Interviewer: The surface this minibinder covers on the bacterial toxin YoeB includes an N-terminal strand and the neighbouring helices.

The target is: MKLIFSEQSWSDYLYWQQIDKKIIKRINELIKDIKRTPFSGIGKPEPLKHNLAGFWSRRITDEHRLIYRITDSAIEIASCRYHY

The starting binder is: SFENPALTLTPGEDKNGIYLLIPTKDGKSAKFQYDPDLSEEEKKKAFFKFLEENKNIKKKGGEPETFFDIAIPMLQ

In silico complex, binder last:
Amino acid sequence: MKLIFSEQSWSDYLYWQQIDKKIIKRINELIKDIKRTPFSGIGKPEPLKHNLAGFWSRRITDEHRLIYRITDSAIEIASCRYHY
Amino acid sequence: SFENPALTLTPGEDKNGIYLLIPTKDGKSAKFQYDPDLSEEEKKKAFFKFLEENKNIKKKGGEPETFFDIAIPMLQ
């Protein structure tokens, strides 16, 4: 299964690389757990609705979420900064 | 969107085990594979050596250690 970062999510990832490497470590833990169990596990995984239907959310912190989608061949990371 | 992704890491498997394809600037990929019996430190050293030997990898601002941390879980 591929791991794919959008331009947005890679920009978010590089932001955390500069600002807070503990957040990078958390994001990497979440991605590892998504690979193991895509729709359950750490970070309170929740399906998103409406204009984000098909995407899932896991908590990085109170203020930040990892937004991802699972396809037949990939884990697609949409963003990893901010949330609602 | 995912039409033009910033980064794609593609795992594969051959007779030597699981490997990771990492895109290069020339539109091809570099293959990373290691001995699963290596220590964490030895895996990191092997990955950094791989990056030095493949300077055309599309890191897009990723630091070597950050790149290691996202790549290694893909090889499990």

How do they fit together?

Designer: The binder's first strand pairs with the target's backbone at Leu3 and Phe5. A binder loop lies along target Trp10 and Gln17, and the binder's second helix runs on toward target Lys35. All structures and outcomes here are computed predictions, not measurements. Each variant is compared with the reference, the best design so far.

Interviewer: What does Gly62 to Ile do in that binder loop?

Designer: It comes out ahead in the prediction and becomes the reference. Glycine only grazes target Trp10, Leu14 and Gln17, whereas isoleucine rests against Trp10, plausibly covering exposed hydrophobic surface. Binder Glu63 and Pro73 also gain hydrogen bonds, while binder Phe67 and Ile70 lose packing.

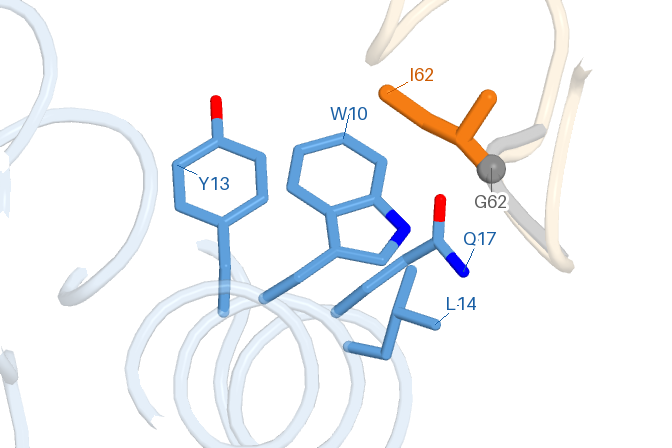
Gly62 to Ile, with the old residue gray, the new orange, and target Trp10, Tyr13, Leu14 and Gln17 blue. Each close-up shows one of several predicted models, with close polar atoms joined by dashes; a bond that most other predictions lack is treated as absent in the text.

Interviewer: And Pro11 to Ile, in the binder's first strand?

Designer: Computed binding goes down sharply. Proline sits against target Met1, but isoleucine pairs with target Leu3, and binder Leu9 takes up pairing with target Phe5 as binder Ala6 loses it. The strand appears to slip out of register, which may explain the loss.

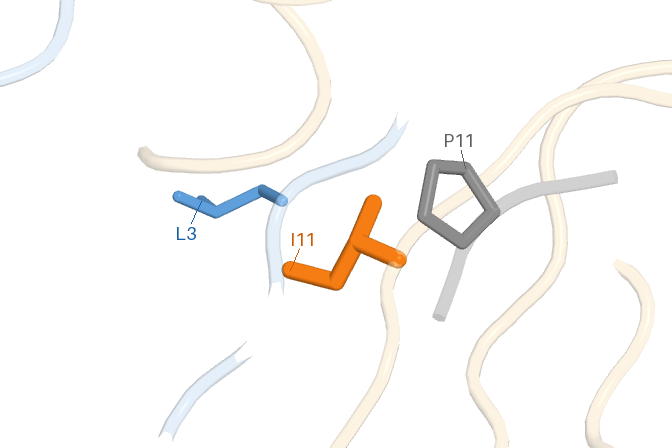
Pro11 to Ile near target Leu3, with the old binder laid onto the new pose.

Interviewer: What about Pro73 to Thr, in the binder's second helix?

Designer: Predicted binding is improved, so this substitution joins Ile62 in the reference. Threonine keeps the backbone hydrogen bond to target Lys35 and adds packing against target Ile31 and Lys32. Binder Met74 also gains a backbone bond to that Lys35. Removing proline may let the helix settle more comfortably.

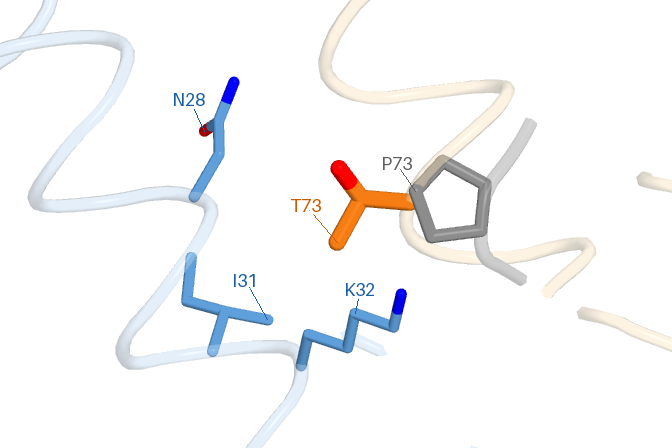
Pro73 to Thr, with target Asn28, Ile31 and Lys32.

Interviewer: How does Ile70 to Tyr fare in the same helix?

Designer: It is predicted to bind far worse. Isoleucine contacts target Leu3, and tyrosine reaches target Phe5 and Trp10 as well. However, binder Leu7 loses its backbone pairing, Leu9 its packing and Lys60 its salt bridge. The large ring probably crowds the neighbouring interface.

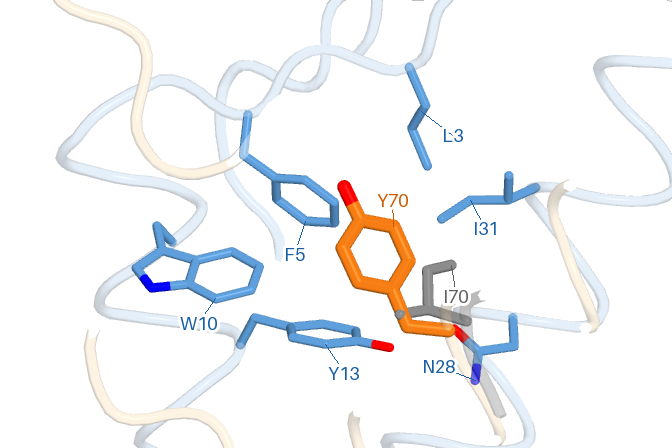
Ile70 to Tyr, with target Leu3, Phe5, Trp10 and Tyr13.

Interviewer: And Gln76 to Asn, at the binder's C-terminus?

Designer: Predicted binding is essentially unchanged, so glutamine stays. Its backbone hydrogen bond to target Lys35 gives way to a glancing contact, suggesting that this terminal bond contributes little.

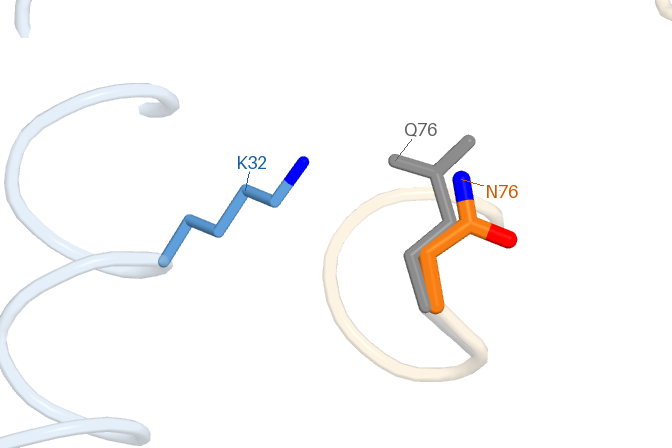
Gln76 to Asn beside target Lys32.

Interviewer: Back in the binder loop, what does Glu63 to Gln do?

Designer: It is predicted to be neutral. The salt bridge with target Lys21 becomes a hydrogen bond, and the bond to target Gln18 disappears. Packing and backbone bonding to target Gln17 persist.

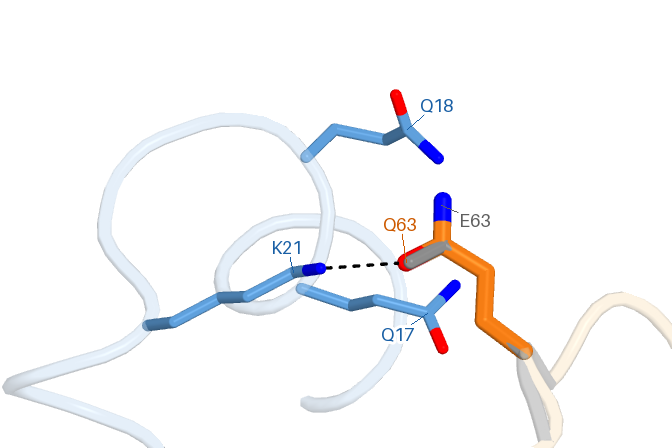
Glu63 to Gln, with target Gln17, Gln18 and Lys21.

Interviewer: And Glu63 to Tyr?

Designer: That variant comes out about level. Tyrosine gives up the links to target Gln18 and Lys21 but retains those to target Gln17, so glutamate's polar tip seems dispensable.

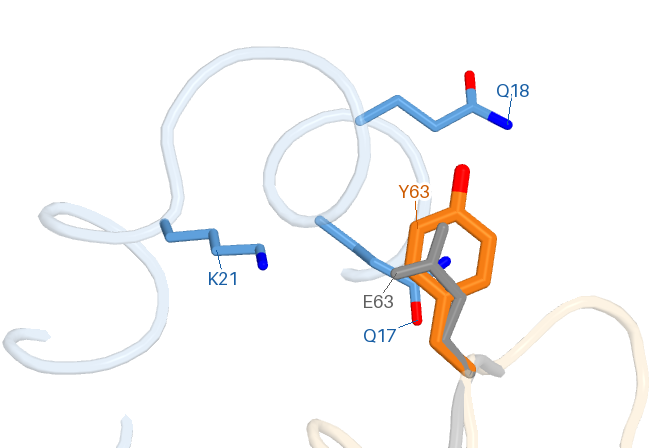
Glu63 to Tyr, with target Gln17, Gln18 and Lys21.

Interviewer: What about Leu7 to Phe, in the binder strand?

Designer: Computed binding holds steady. Either residue pairs with the backbone of target Phe5 and lies against target Phe5 and Trp10. The ring finds no new partner, and binder Thr8 and Leu9 lose packing without evident cost.

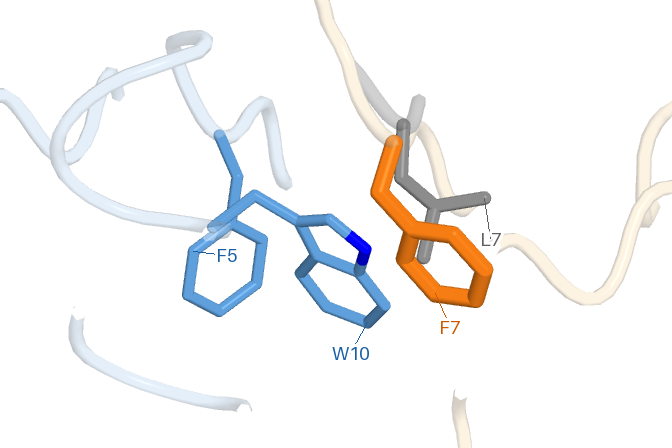
Leu7 to Phe beside target Phe5 and Trp10.

Interviewer: What happens with the charge reversal Glu63 to Lys?

Designer: The prediction hardly moves. Lysine keeps the contacts with target Gln17 while losing those with target Gln18 and Lys21. A like charge near that lysine might be expected to hurt, but flexible side chains may simply turn apart.

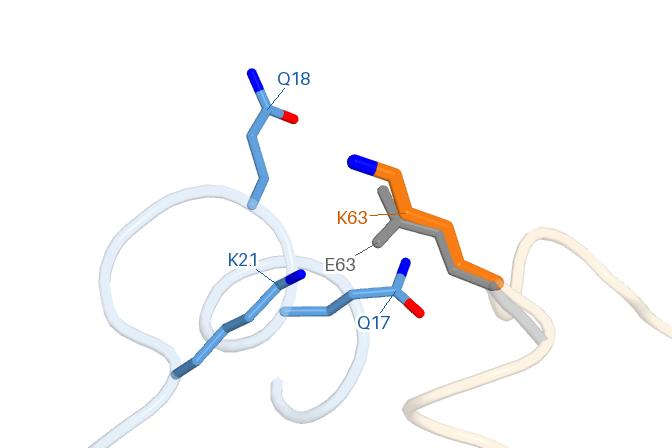
Glu63 to Lys, with target Gln17, Gln18 and Lys21.

Interviewer: And next door, Ile62 to Leu?

Designer: It is predicted to bind about as well, and isoleucine stays. Leucine still covers target Trp10 and picks up target Tyr13, which binder Thr66 lets go. Either aliphatic shape seems to suit this patch.

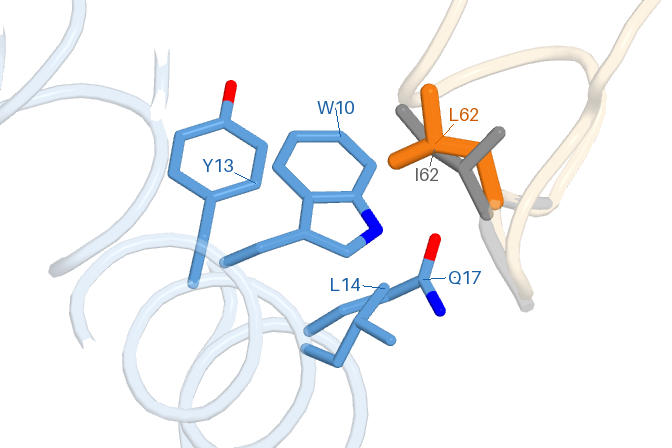
Ile62 to Leu, with target Trp10, Tyr13, Leu14 and Gln17.

Interviewer: How about Asp69 to Glu, in the binder's second helix?

Designer: Predicted binding is about the same. Both acids form a salt bridge with target Lys25, so the extra length appears to add nothing.

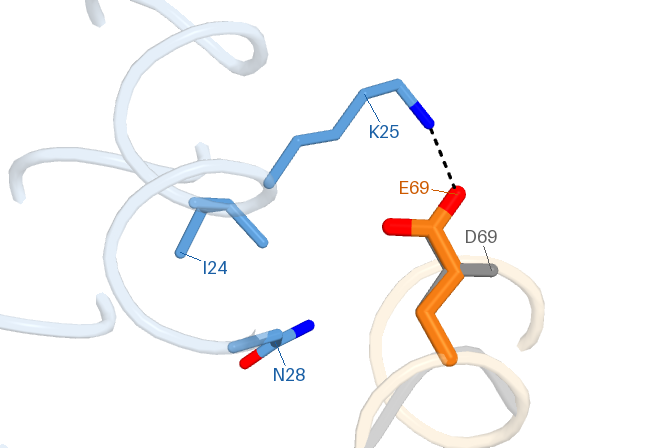
Asp69 to Glu, with target Ile24, Lys25 and Asn28.

Interviewer: What does Leu7 to Ala do in the strand?

Designer: This substitution is predicted to be neutral. Even alanine retains the backbone pairing with target Phe5 and contact with target Phe5 and Trp10, though nearby packing shifts. Together with the phenylalanine variant, that suggests the backbone matters more here than side-chain size.

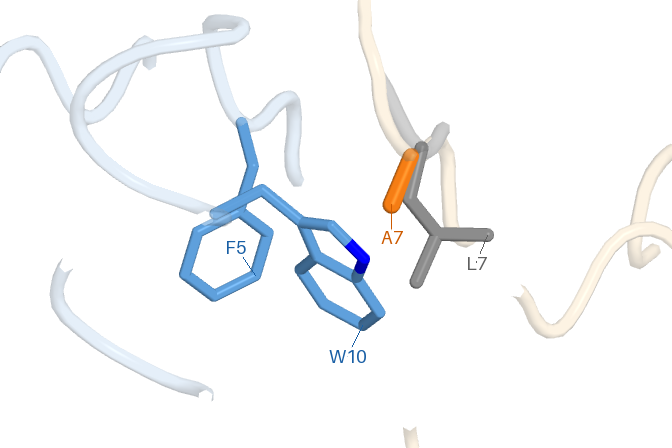
Leu7 to Ala beside target Phe5 and Trp10.

Interviewer: And Ile70 to Ser, in the helix?

Designer: It comes out behind in the prediction. Serine trades packing against target Leu3 for a hydrogen bond to target Tyr13, while binder Thr66 loses contact with that tyrosine. A small polar group is probably a poor replacement for hydrophobic bulk here.

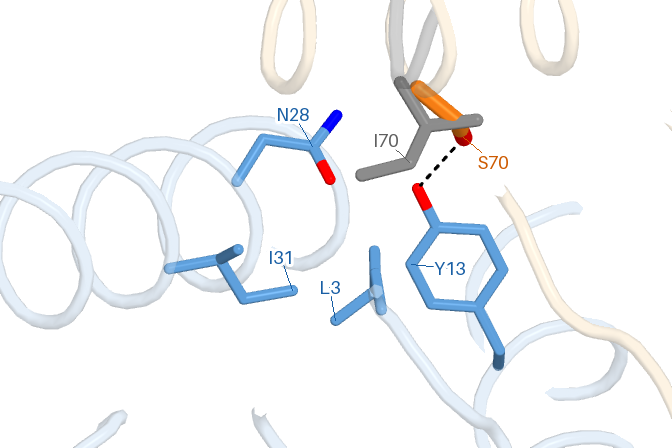
Ile70 to Ser, with target Leu3, Tyr13, Asn28 and Ile31.

Interviewer: What about Lys59 to Thr, in the binder loop?

Designer: Computed binding stays about where it is. Both residues merely brush target Trp10, so there seems little to gain or lose.

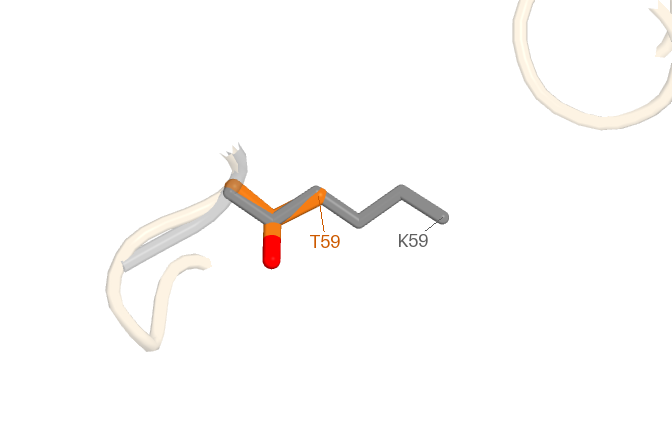
Lys59 to Thr, with no target residue near enough to draw.

Interviewer: And Gly61 to Ile, in the same loop?

Designer: It is predicted to be deleterious. Glycine's backbone hydrogen bond to target Gln17 is lost, and binder Lys60 loses its salt bridge to target Glu7 and backbone bond to target Trp10. Glycine may allow a loop shape that a branched residue cannot easily adopt.

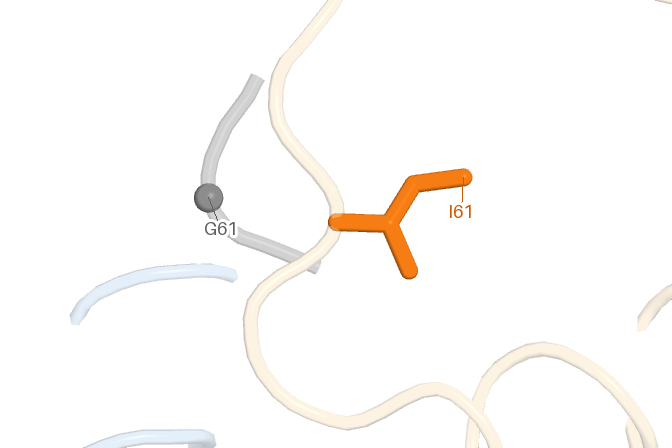
Gly61 to Ile, with the old binder laid onto the new pose.

Interviewer: How does Thr8 to Val fare in the binder strand?

Designer: It ties with the reference in the prediction. The similarly shaped side chains both lie against target Lys2 and Ile4, so the hydroxyl appears unnecessary.

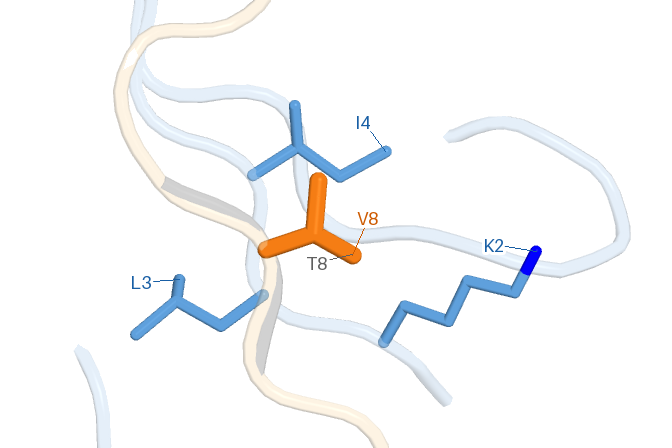
Thr8 to Val, with target Lys2, Leu3 and Ile4.

Interviewer: What does Lys60 to Phe do in the loop?

Designer: Predicted binding shows no real change. Phenylalanine loses the salt bridge to target Glu7 and the backbone bond to target Trp10, but still leans on that tryptophan. Nonpolar contact may make up the difference.

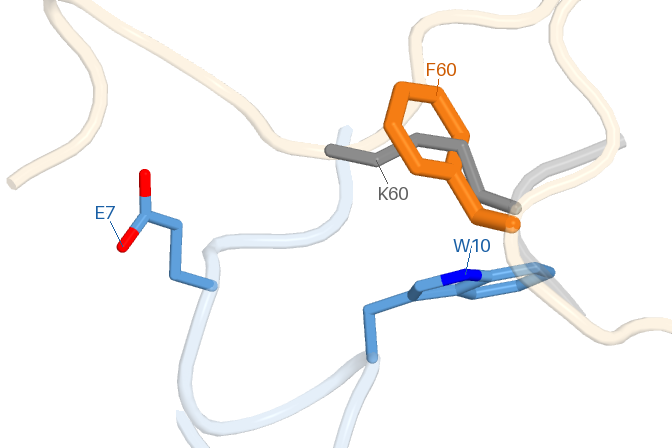
Lys60 to Phe beside target Glu7 and Trp10.

Interviewer: And Lys60 to Leu?

Designer: That is also predicted to be neutral. Leucine preserves both the packing and the backbone bond with target Trp10, and the salt bridge to target Glu7 again seems expendable.

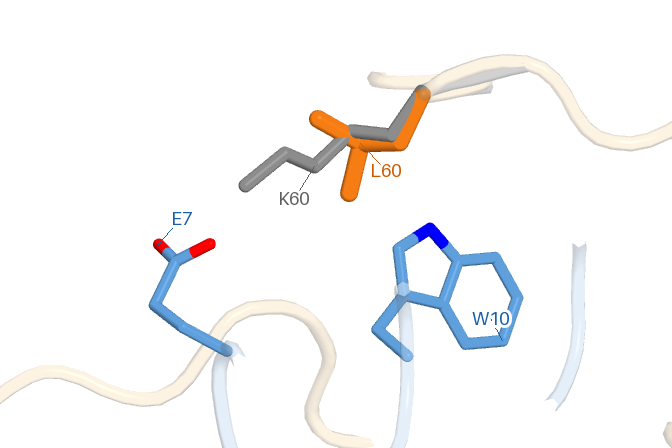
Lys60 to Leu beside target Glu7 and Trp10.

Interviewer: Which design is best overall?

Designer: The one carrying Gly62 to Ile and Pro73 to Thr. It is predicted to bind far better than the start, with a confidently modelled interface.

Its sequence is: SFENPALTLTPGEDKNGIYLLIPTKDGKSAKFQYDPDLSEEEKKKAFFKFLEENKNIKKKGIEPETFFDIAITMLQ

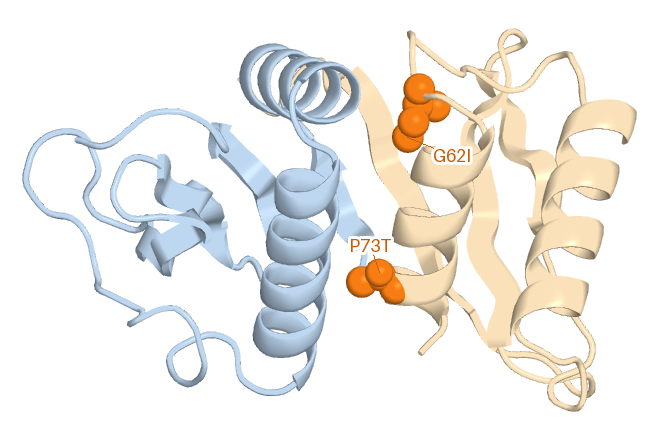
The final complex, with the target pale blue, the binder pale orange, and binder Ile62 and Thr73 as orange spheres.

Interviewer: So what does this target want from a binder?

Designer: The predictions favor a strand paired in register with target Leu3 and Phe5 through binder positions 6, 7 and 9, with Pro11 retained. In the binder loop, they favor glycine at 61 and an aliphatic residue, isoleucine or leucine, at 62 against target Trp10. In the helix, they favor a medium hydrophobic side chain at 70 against target Leu3, and threonine over proline at 73 beside target Ile31 and Lys32.

Binder positions 7, 8, 59, 60, 63, 69 and 76 tolerate the substitutions tried, and the salt bridges from 60 and 63 each appear optional. The things to avoid are a bulky ring or a small polar group at 70, a branched residue at 61, and changes that shift the strand's pairing.